# Antibody variants against a DUF951 domain-containing protein

This site on a DUF951 domain-containing protein from Bacillota poses a problem of mixed chemistry. Hydrophobic and aromatic side chains lie among lysines, arginines and carboxylates, so a binder has to cover nonpolar surface while giving partners to the charges it takes out of water.

Target sequence: MPIKFEIGDVVELKKNHPCGGNTFEIMRIGMDFRIKCFTCDKQLWIERAELERRLKKHISKDEAKK

Starting antibody Fv: VH: QVQLVQSGAEVKKPGSSVKVSCKASGGTFSEHYIHWVRQAPGQGLEWMGGIYPELDLTDYNQRFKGRVTITADESTSTAYMELSSLRSEDTAVYYCAREGDYKELDSVFVYWGQGTLVTVSS VL: DIVMTQTPLSLSVTPGQPASISCRSSQSLLDVIGLNDLHWYLQKPGQSPQLLIYFASNRFSGVPDRFSGSGSGTDFTLKISRVEAEDVGVYYCMQDLQLPRTFGQGTKLEIK

Here is the predicted structure of the unmutated complex.
């Protein structure tokens, strides 16, 4: 089943950001995603294929609020 | 103070490749996007792609997909843009640019290299 | 790709007079956070481009207050309240709502 991403969802990626964080909020969706690091607020662009390849965990926006 | 210094002008033949370097100083290299923007003579600006070295994330303008490769060497604080299968219409000044220091400036090109003229002629 | 259209393509202005440059996008640049992902650059003769305005209306550090940006959605305007000789160059708008980033074709400002 294809992964359905929504703005506000949280993704945990396999490679750590230098700030020590590896979780990101999805800010924009399209052919490319805009993601924001939860730890340092750095915003990055990543292609869907690359996001899926690096994906470790996907947390819905409703669940991430907890 | 952040500075971007690019490699010198190049004259190339059609079908060959060019690799332009962009050496950054005065800041944290790997935690900032480096972008490549070109400008053909007498024409406007065209974004080619960018790299975020720390996470090895690259983004390409699909117009150049298959011909452009953007890389970075953290040990020398240098980004590279390699354009292959050169055509005469690739004659342009190639700029590197770095995003700003703050999150509000993550989307904009604040620091610019001096530009590298690449001339493609038979 | 989002197409950015600038008008006019060329301006000739007497020093001290105002100037206005329009930038129109093929789709709205208003993002889900409420920011307009539209930025303005100036390329002075013989120089690399430089940032003027980000997110439609924020002046970058060191940019004189005679420059102002406005607009939302698809229609944006850069205004110079009183043009000075140092303002000569080509002005570009750029969108960063989606990849690829795209520029307008440029507006050349000259002094009469």
């Amino acid at each position: 089943m294809p992964i359905k991403f929504e703005i506000g969802d949280v993704v945990e990626l396999k490679k750590n950001h230098p700030c020590g964080g590896n979780t990101f909020e999805i800010m924009r969706i399209g052919m490319d995603f805009r993601i924001k690091c939860f730890t340092c607020d750095k915003q990055l662009w990543i292609e869907r294929a690359e996001l899926e390849r690096r994906l470790k965990k996907h947390i819905s926006k409703d669940e991430a609020k907890k | 103070q952040v500075q971007l210094v690019q490699s010198g002008a190049e004259v190339k033949k059609p079908g060959s490749s060019v690799k332009v370097s962009c050496k950054a100083s005065g800041g944290t290299f790997s935690e900032h996007y480096i972008h490549w923007v070109r400008q053909a003579p007498g024409q406007g600006l065209e974004w080619m792609g960018g790299i975020y070295p720390e996470l090895d994330l690259t983004d390409y303008n699909q117009r150049f997909k298959g011909r452009v490769t953007i890389t970075a060497d953290e040990s020398t604080s240098t980004a590279y843009m390699e354009l292959s299968s050169l055509r005469s219409e690739d004659t342009a000044v190639y700029y590197c640019a770095r995003e700003g220091d703050y999150k509000e400036l993550d989307s904009v090109f604040v620091y610019w290299g001096q530009g590298t003229l690449v001339t493609v002629s038979s | 790709d989002i197409v950015m259209t600038q008008t006019p393509l060329s301006l000739s202005v007497t020093p001290g007079q105002p100037a206005s440059i329009s930038c129109r996008s093929s789709q709205s640049l208003l993002d889900v956070i409420g920011l307009n992902d539209l930025h303005w650059y100036l390329q002075k003769p013989g120089q690399s481009p430089q940032l003027l305005i980000y997110f439609a209306s924020n002046r970058f550090s060191g940019v004189p207050d005679r420059f102002s940006g406005s607009g939302s959605g698809t229609d944006f305007t850069l205004k110079i309240s009183r043009v000075e000789a140092e303002d000569v160059g080509v002005y570009y708008c750029m969108q960063d709502l989606q990849l690829p980033r795209t520029f307008g074709q440029g507006t050349k400002l000259e002094i009469k």

All structures and binding effects here are computed, and none is measured. Antibody residues are marked HC (heavy chain) or LC (light chain), and unmarked residues belong to the target. Numbering is sequential along each chain. Each variant is built on the working design, the best so far, and compared with it.

## HC Glu99Trp and LC Asp31Glu

HC Glu99 forms a salt bridge with Lys42, and LC Asp31 forms one with Arg28. With tryptophan and glutamate in their places, the variant is predicted to bind more weakly. It yields no reliable structure, but losing a charge partner for Lys42 is a plausible cost.

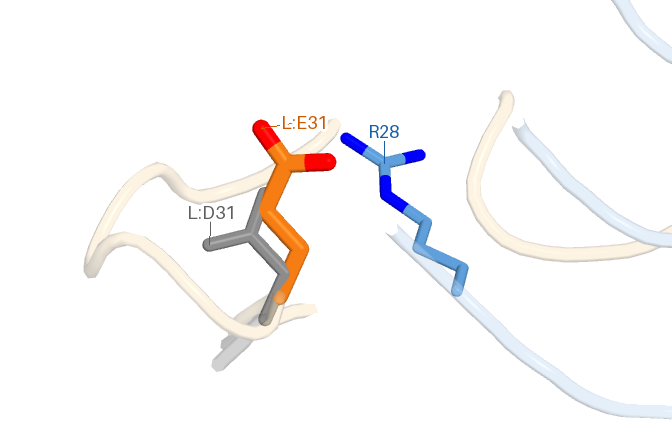
LC Asp31Glu is overlaid on the earlier pose beside Arg28, with the old side chain gray, the new one orange and the target blue. Only one of the repeated predictions is pictured each time, with dashes for its possible hydrogen bonds; the description keeps to bonds found in a majority of the models.

## HC Tyr52Asp and HC Leu55Phe

Aspartate replaces HC Tyr52, which hydrogen-bonds to His17 and lies against Lys42 and Leu44. Phenylalanine replaces HC Leu55, which touches Lys15 and His17. The pair comes out behind in the prediction. Its placement is uncertain, though a short carboxylate would probably cover little of the tyrosine's footprint.

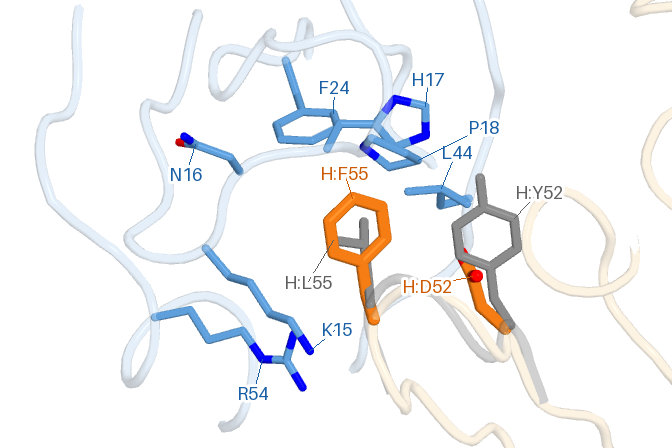
HC Tyr52Asp and HC Leu55Phe are overlaid near Lys15, His17 and Leu44.

## HC Tyr52Gln and LC Leu99Val

The same tyrosine becomes glutamine, while LC Leu99, resting on Asp32 and Trp45, shortens to valine. The predicted effect is negative. No dependable pose emerges, but both edits reduce the surface available for packing.

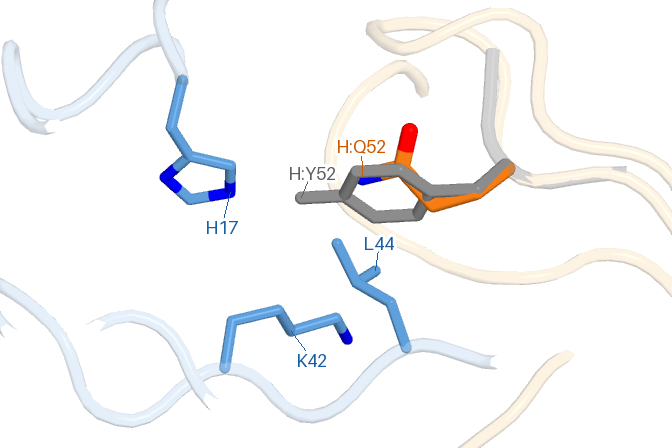
HC Tyr52Gln is overlaid near His17, Lys42 and Leu44.

## HC Leu55Tyr, LC Leu97Phe and LC Arg101Asp

Aromatic rings replace HC Leu55, against Lys15 and His17, and LC Leu97, which grazes Arg28 and Trp45. LC Arg101, close to the like-charged Arg34, becomes aspartate. Predicted binding is weaker. With the geometry unresolved, the loss cannot be assigned to any one edit.

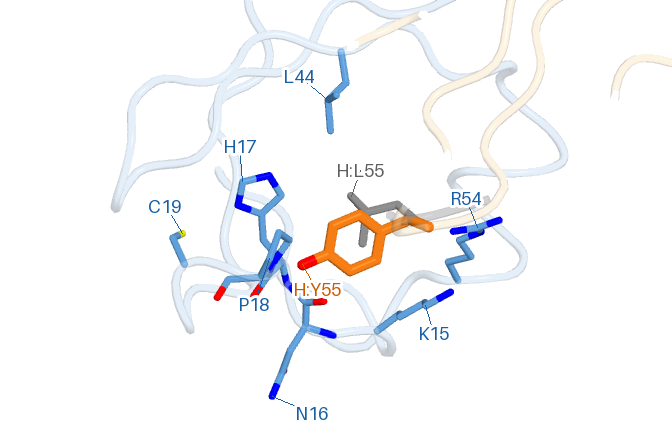
HC Leu55Tyr is overlaid near Lys15, His17 and Pro18.

## HC Leu105Thr and LC Asp37Leu

Threonine replaces HC Leu105, which has no persistent target contact, and leucine replaces LC Asp37, which pairs with Arg28. The prediction is essentially unchanged, and neither edit is kept. Neither new residue holds a contact. The salt bridge seems dispensable, perhaps because LC Asp31 also serves Arg28.

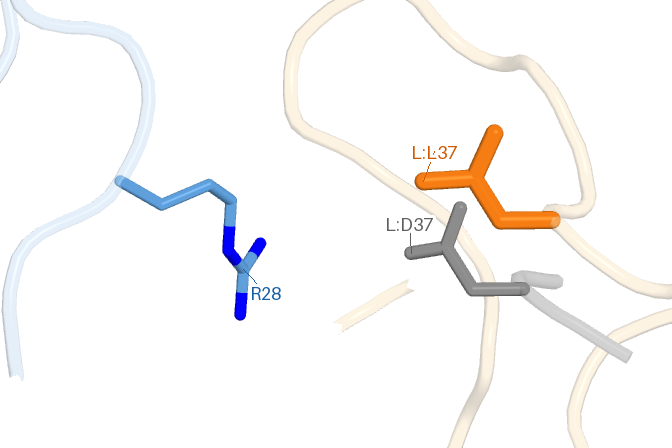
LC Asp37Leu is shown with Arg28.

## HC Tyr33Leu, HC Glu99Asp and LC Asp96Lys

HC Tyr33 covers Leu44 and hydrogen-bonds to the Trp45 backbone, while HC Glu99 pairs with Lys42 and LC Asp96 with Arg34. Changing them to leucine, aspartate and lysine puts the variant behind in the prediction. The new contacts are unknown, but a lost hydrogen bond, a shorter acid and a positive charge facing Arg34 could each contribute.

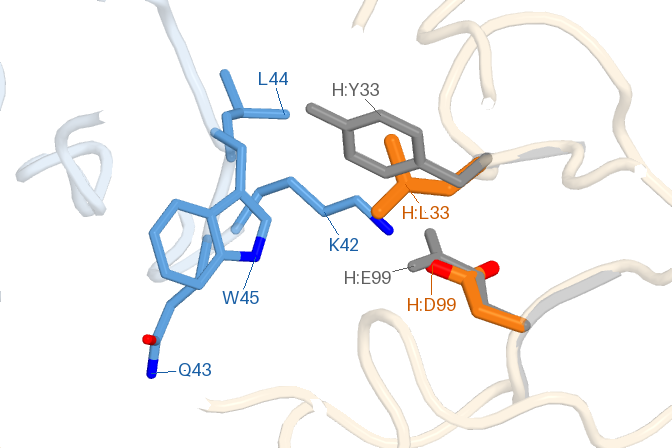
HC Tyr33Leu and HC Glu99Asp are overlaid near Lys42, Leu44 and Trp45.

## HC Asp56Ile and HC Asp106Ser

HC Asp56, with a backbone hydrogen bond to Arg54, becomes isoleucine, and HC Asp106, salt-bridged to Lys42, becomes serine. This variant is predicted to bind more weakly. Its pose is unreliable, though removing acids probably suits this basic surface poorly.

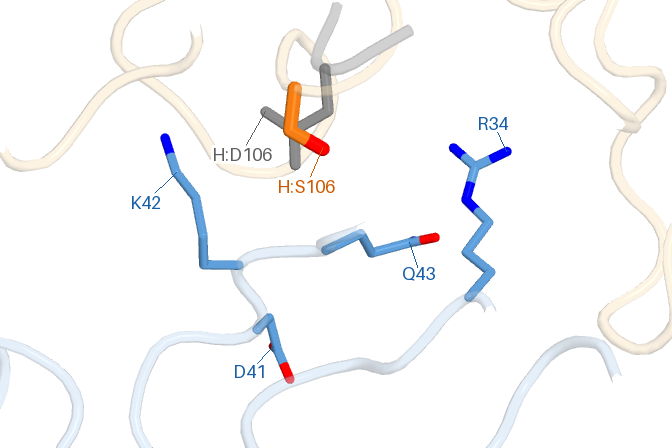
HC Asp106Ser is shown with Arg34, Lys42 and Gln43.

## HC Leu55Glu, HC Asp106Tyr and LC Ile33Tyr

Glutamate replaces HC Leu55 beside Lys15 and His17. Tyrosines replace HC Asp106, at Lys42, and LC Ile33, on Met27. The predicted effect is negative, and no clear binding mode emerges. Putting charge at a packing position while removing it from a salt bridge may be doubly costly.

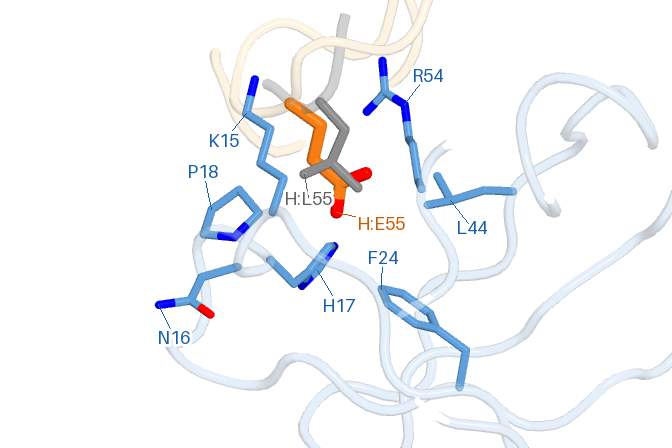
HC Leu55Glu is shown with His17, Phe24 and Leu44.

## HC Asp106Tyr and LC Asp96Ser

Tyrosine and serine replace the aspartates paired with Lys42 and Arg34, respectively. The variant falls behind in the prediction. There is no trustworthy structure to inspect, but neither neutral side chain can make a salt bridge.

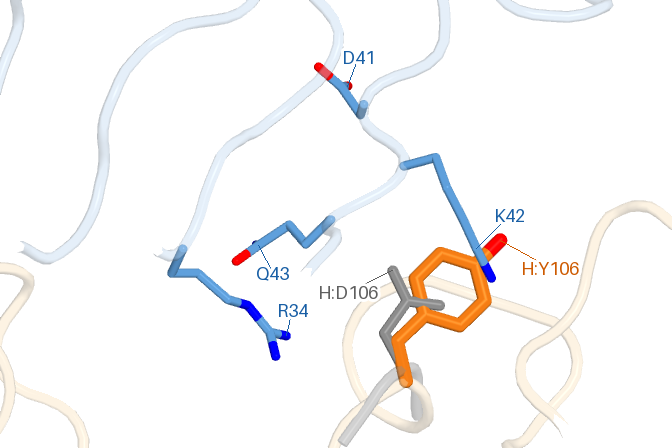
HC Asp106Tyr is overlaid near Arg34, Lys42 and Gln43.

## HC Tyr52Asp and LC Asp96Leu

Aspartate replaces the ring lying on His17, Lys42 and Leu44, and leucine replaces the acid facing Arg34. Binding is predicted to weaken, so the start remains the working design. Lost packing and lost charge pairing are both plausible causes, although the model is too uncertain to show either.

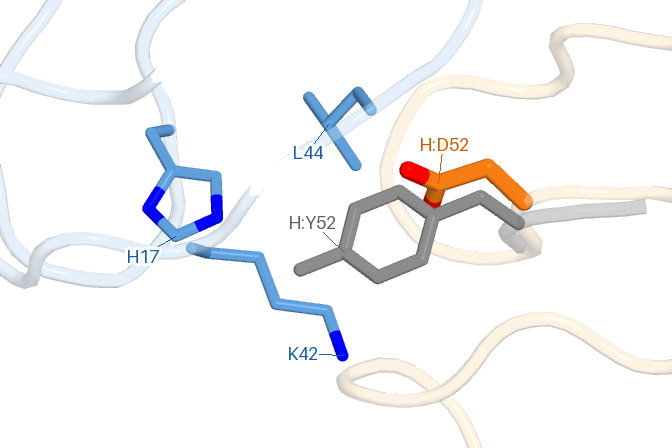
HC Tyr52Asp is overlaid near His17, Lys42 and Leu44.

## HC Glu54Gly and HC Leu55Phe

HC Glu54, which touches Pro18 and makes a backbone hydrogen bond to Lys15, becomes glycine. HC Leu55, against Lys15 and His17, becomes phenylalanine. The variant is predicted to bind far more tightly and becomes the working design.

The ring keeps the leucine's contacts and extends to Asn16, Pro18, Phe24 and Leu44. The glycine only brushes the target, but may let the loop adjust around the ring. HC Asp56 gains a salt bridge to Lys15, although HC Tyr33 loses its hydrogen bond. The same phenylalanine came out behind alongside HC Tyr52Asp, so its neighbors appear to matter.

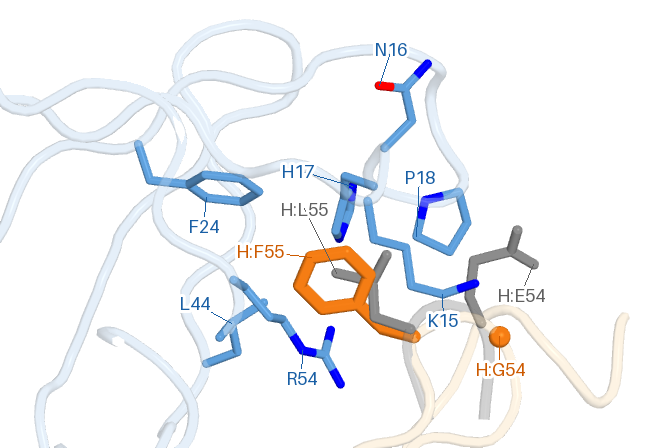
HC Glu54Gly and HC Leu55Phe are shown with Lys15, Pro18, Phe24 and Leu44.

## HC Asp106Tyr, LC Asp96Ser and LC Gln98Thr

HC Asp106 now hydrogen-bonds to the Gln43 backbone, LC Asp96 pairs with Arg34, and LC Gln98 skims Arg28 and Trp45. With tyrosine, serine and threonine there, the predicted effect is negative.

The tyrosine leans on Lys42, while the other two make only glancing contact. Arg34 loses both its bridge to LC Asp96 and its hydrogen bond with HC Ser107. It pairs with LC Asp37 instead, which apparently does not compensate.

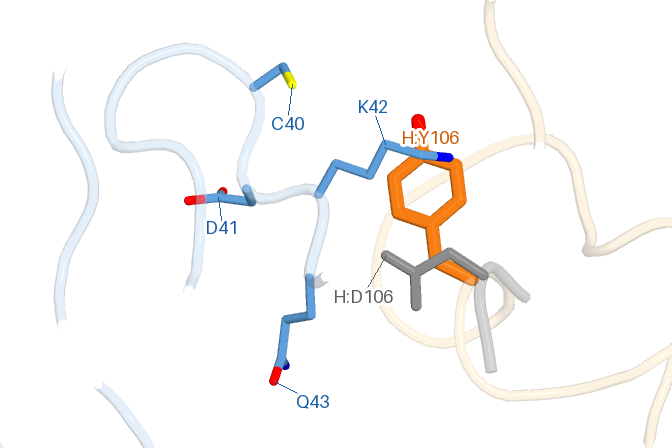
HC Asp106Tyr is shown with Asp41, Lys42 and Gln43.

## HC Thr28Ser, HC Glu31Thr and LC Arg101Met

HC Thr28 has no lasting contact, HC Glu31 lightly touches Pro18 and Lys42, and LC Arg101 grazes Trp45. The variant with serine, threonine and methionine comes out ahead in the prediction, and all three edits are carried forward.

HC Thr31 settles against Pro18 and makes a backbone hydrogen bond to Lys42. HC Tyr33 regains its bond to Trp45, and HC Phe55 reaches Leu13. The threonine is the most visible contributor, but removing an arginine from near a basic surface could also help.

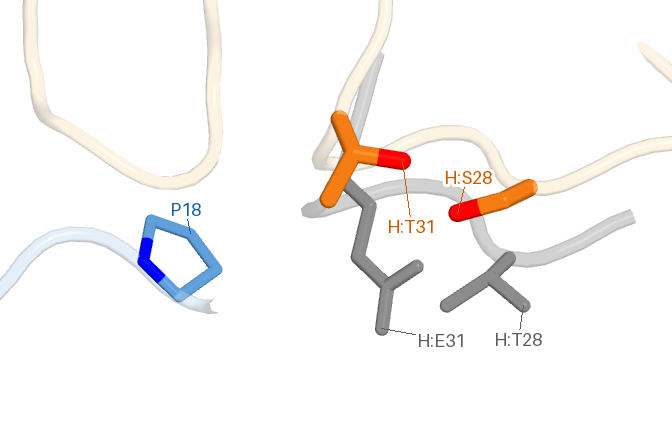
HC Glu31Thr and HC Thr28Ser are shown with Pro18.

## HC Tyr33Leu and HC Asp106Gln

Leucine replaces HC Tyr33, which engages Leu44 and the Trp45 backbone. Glutamine replaces HC Asp106, which holds Lys42 and the Gln43 backbone. The variant is predicted to bind more weakly and is set aside. The leucine scarcely reaches Lys42, and the glutamine merely rests against it. The lost salt bridge and hydrogen bonds to the strand are the likely cost.

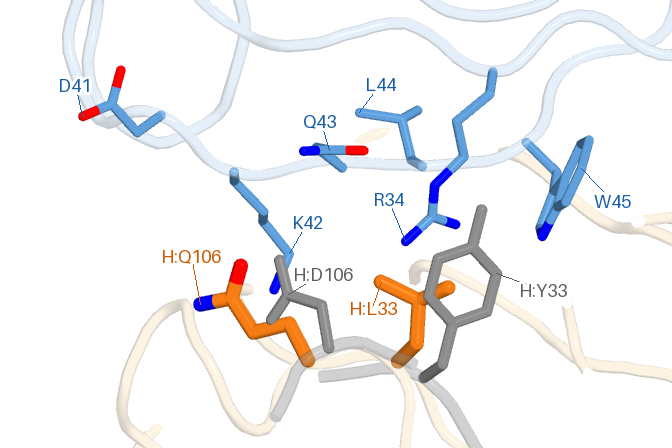
HC Tyr33Leu and HC Asp106Gln are shown with Lys42, Gln43, Leu44 and Trp45.

## HC Phe55Leu and HC Gly100Ser

HC Phe55, spanning Leu13, Lys15 through Pro18, Phe24 and Leu44, returns to leucine. HC Gly100, without a stable contact, becomes serine. The variant comes out far behind in the prediction.

The leucine's packing shrinks to Lys15, His17 and Pro18, and HC Asp56 loses its salt bridge. An underfilled hydrophobic patch is the simplest explanation, although the serine, which gains no contact, might disturb its own loop.

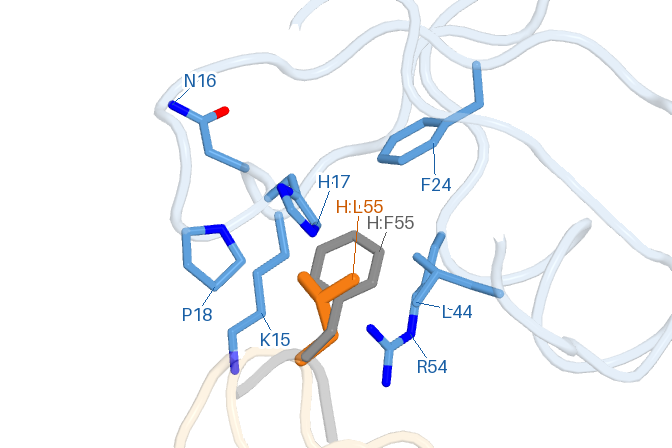
HC Phe55Leu is shown with His17, Pro18, Phe24 and Leu44.

## HC Phe55Met and HC Asp59Asn

Methionine replaces HC Phe55 on that same patch, and asparagine replaces HC Asp59, which sits near the like-charged Asp32. The variant is predicted to bind more tightly and becomes the working design.

Methionine covers less than the ring but still reaches His17, Pro18, Phe24 and Leu44. HC Asn59 hydrogen-bonds to Asp32 and the Trp45 backbone, and lies against Trp45. Turning a repulsion into a hydrogen bond plausibly explains the gain, though neither edit is tested alone.

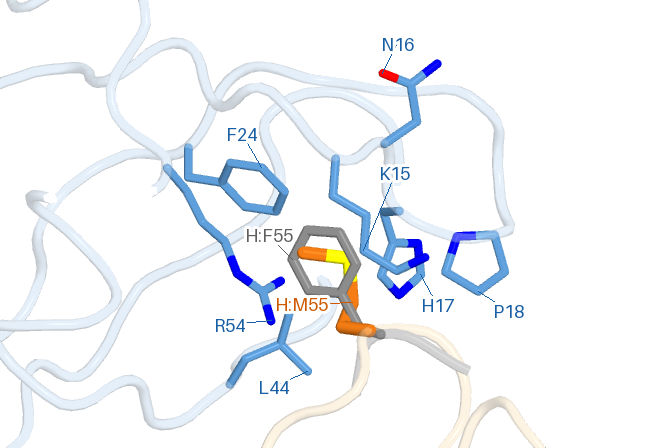
HC Phe55Met is shown with His17, Pro18, Phe24 and Leu44.

## The resulting design

The best design overall carries HC Thr28Ser, HC Glu31Thr, HC Glu54Gly, HC Leu55Met, HC Asp59Asn and LC Arg101Met. It is predicted to bind far more tightly than the start, and its interface is modelled with confidence.

Final sequence: VH: QVQLVQSGAEVKKPGSSVKVSCKASGGSFSTHYIHWVRQAPGQGLEWMGGIYPGMDLTNYNQRFKGRVTITADESTSTAYMELSSLRSEDTAVYYCAREGDYKELDSVFVYWGQGTLVTVSS VL: DIVMTQTPLSLSVTPGQPASISCRSSQSLLDVIGLNDLHWYLQKPGQSPQLLIYFASNRFSGVPDRFSGSGSGTDFTLKISRVEAEDVGVYYCMQDLQLPMTFGQGTKLEIK

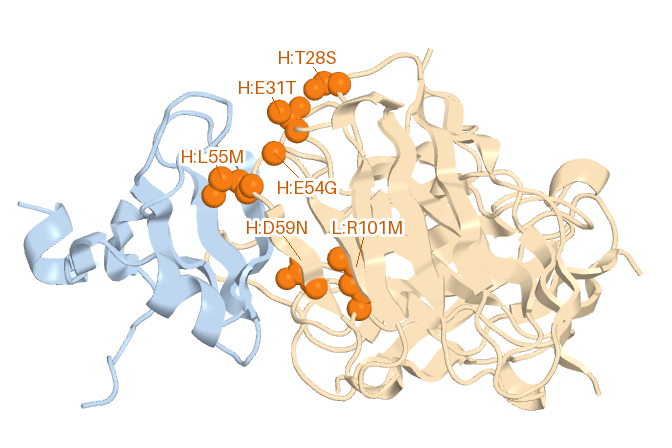
The whole complex is shown with the target pale blue, the binder pale orange and side chains that differ from the start as orange spheres.

## What this target wants from a binder

The predictions favor a hydrophobic side chain at HC position 55 that reaches Phe24 and Leu44. Methionine and phenylalanine both do so next to HC Gly54, whereas leucine falls short. The favored designs keep the rings of HC Tyr33 and HC Tyr52, which combine packing with hydrogen bonding, and place HC Thr31 against Pro18.

Around this core, the predictions favor charge matched locally: acids at HC 99 and HC 106 for Lys42, at LC 96 for Arg34 and at HC 56 for Lys15, but a neutral amide at HC 59 beside Asp32. The acid at LC 37 appears less important.

They argue against replacing the two tyrosines with smaller residues, stripping the acidic partners from Lys42 or Arg34, and putting charge at HC 55. Because every variant combines edits, each of these preferences remains an inference.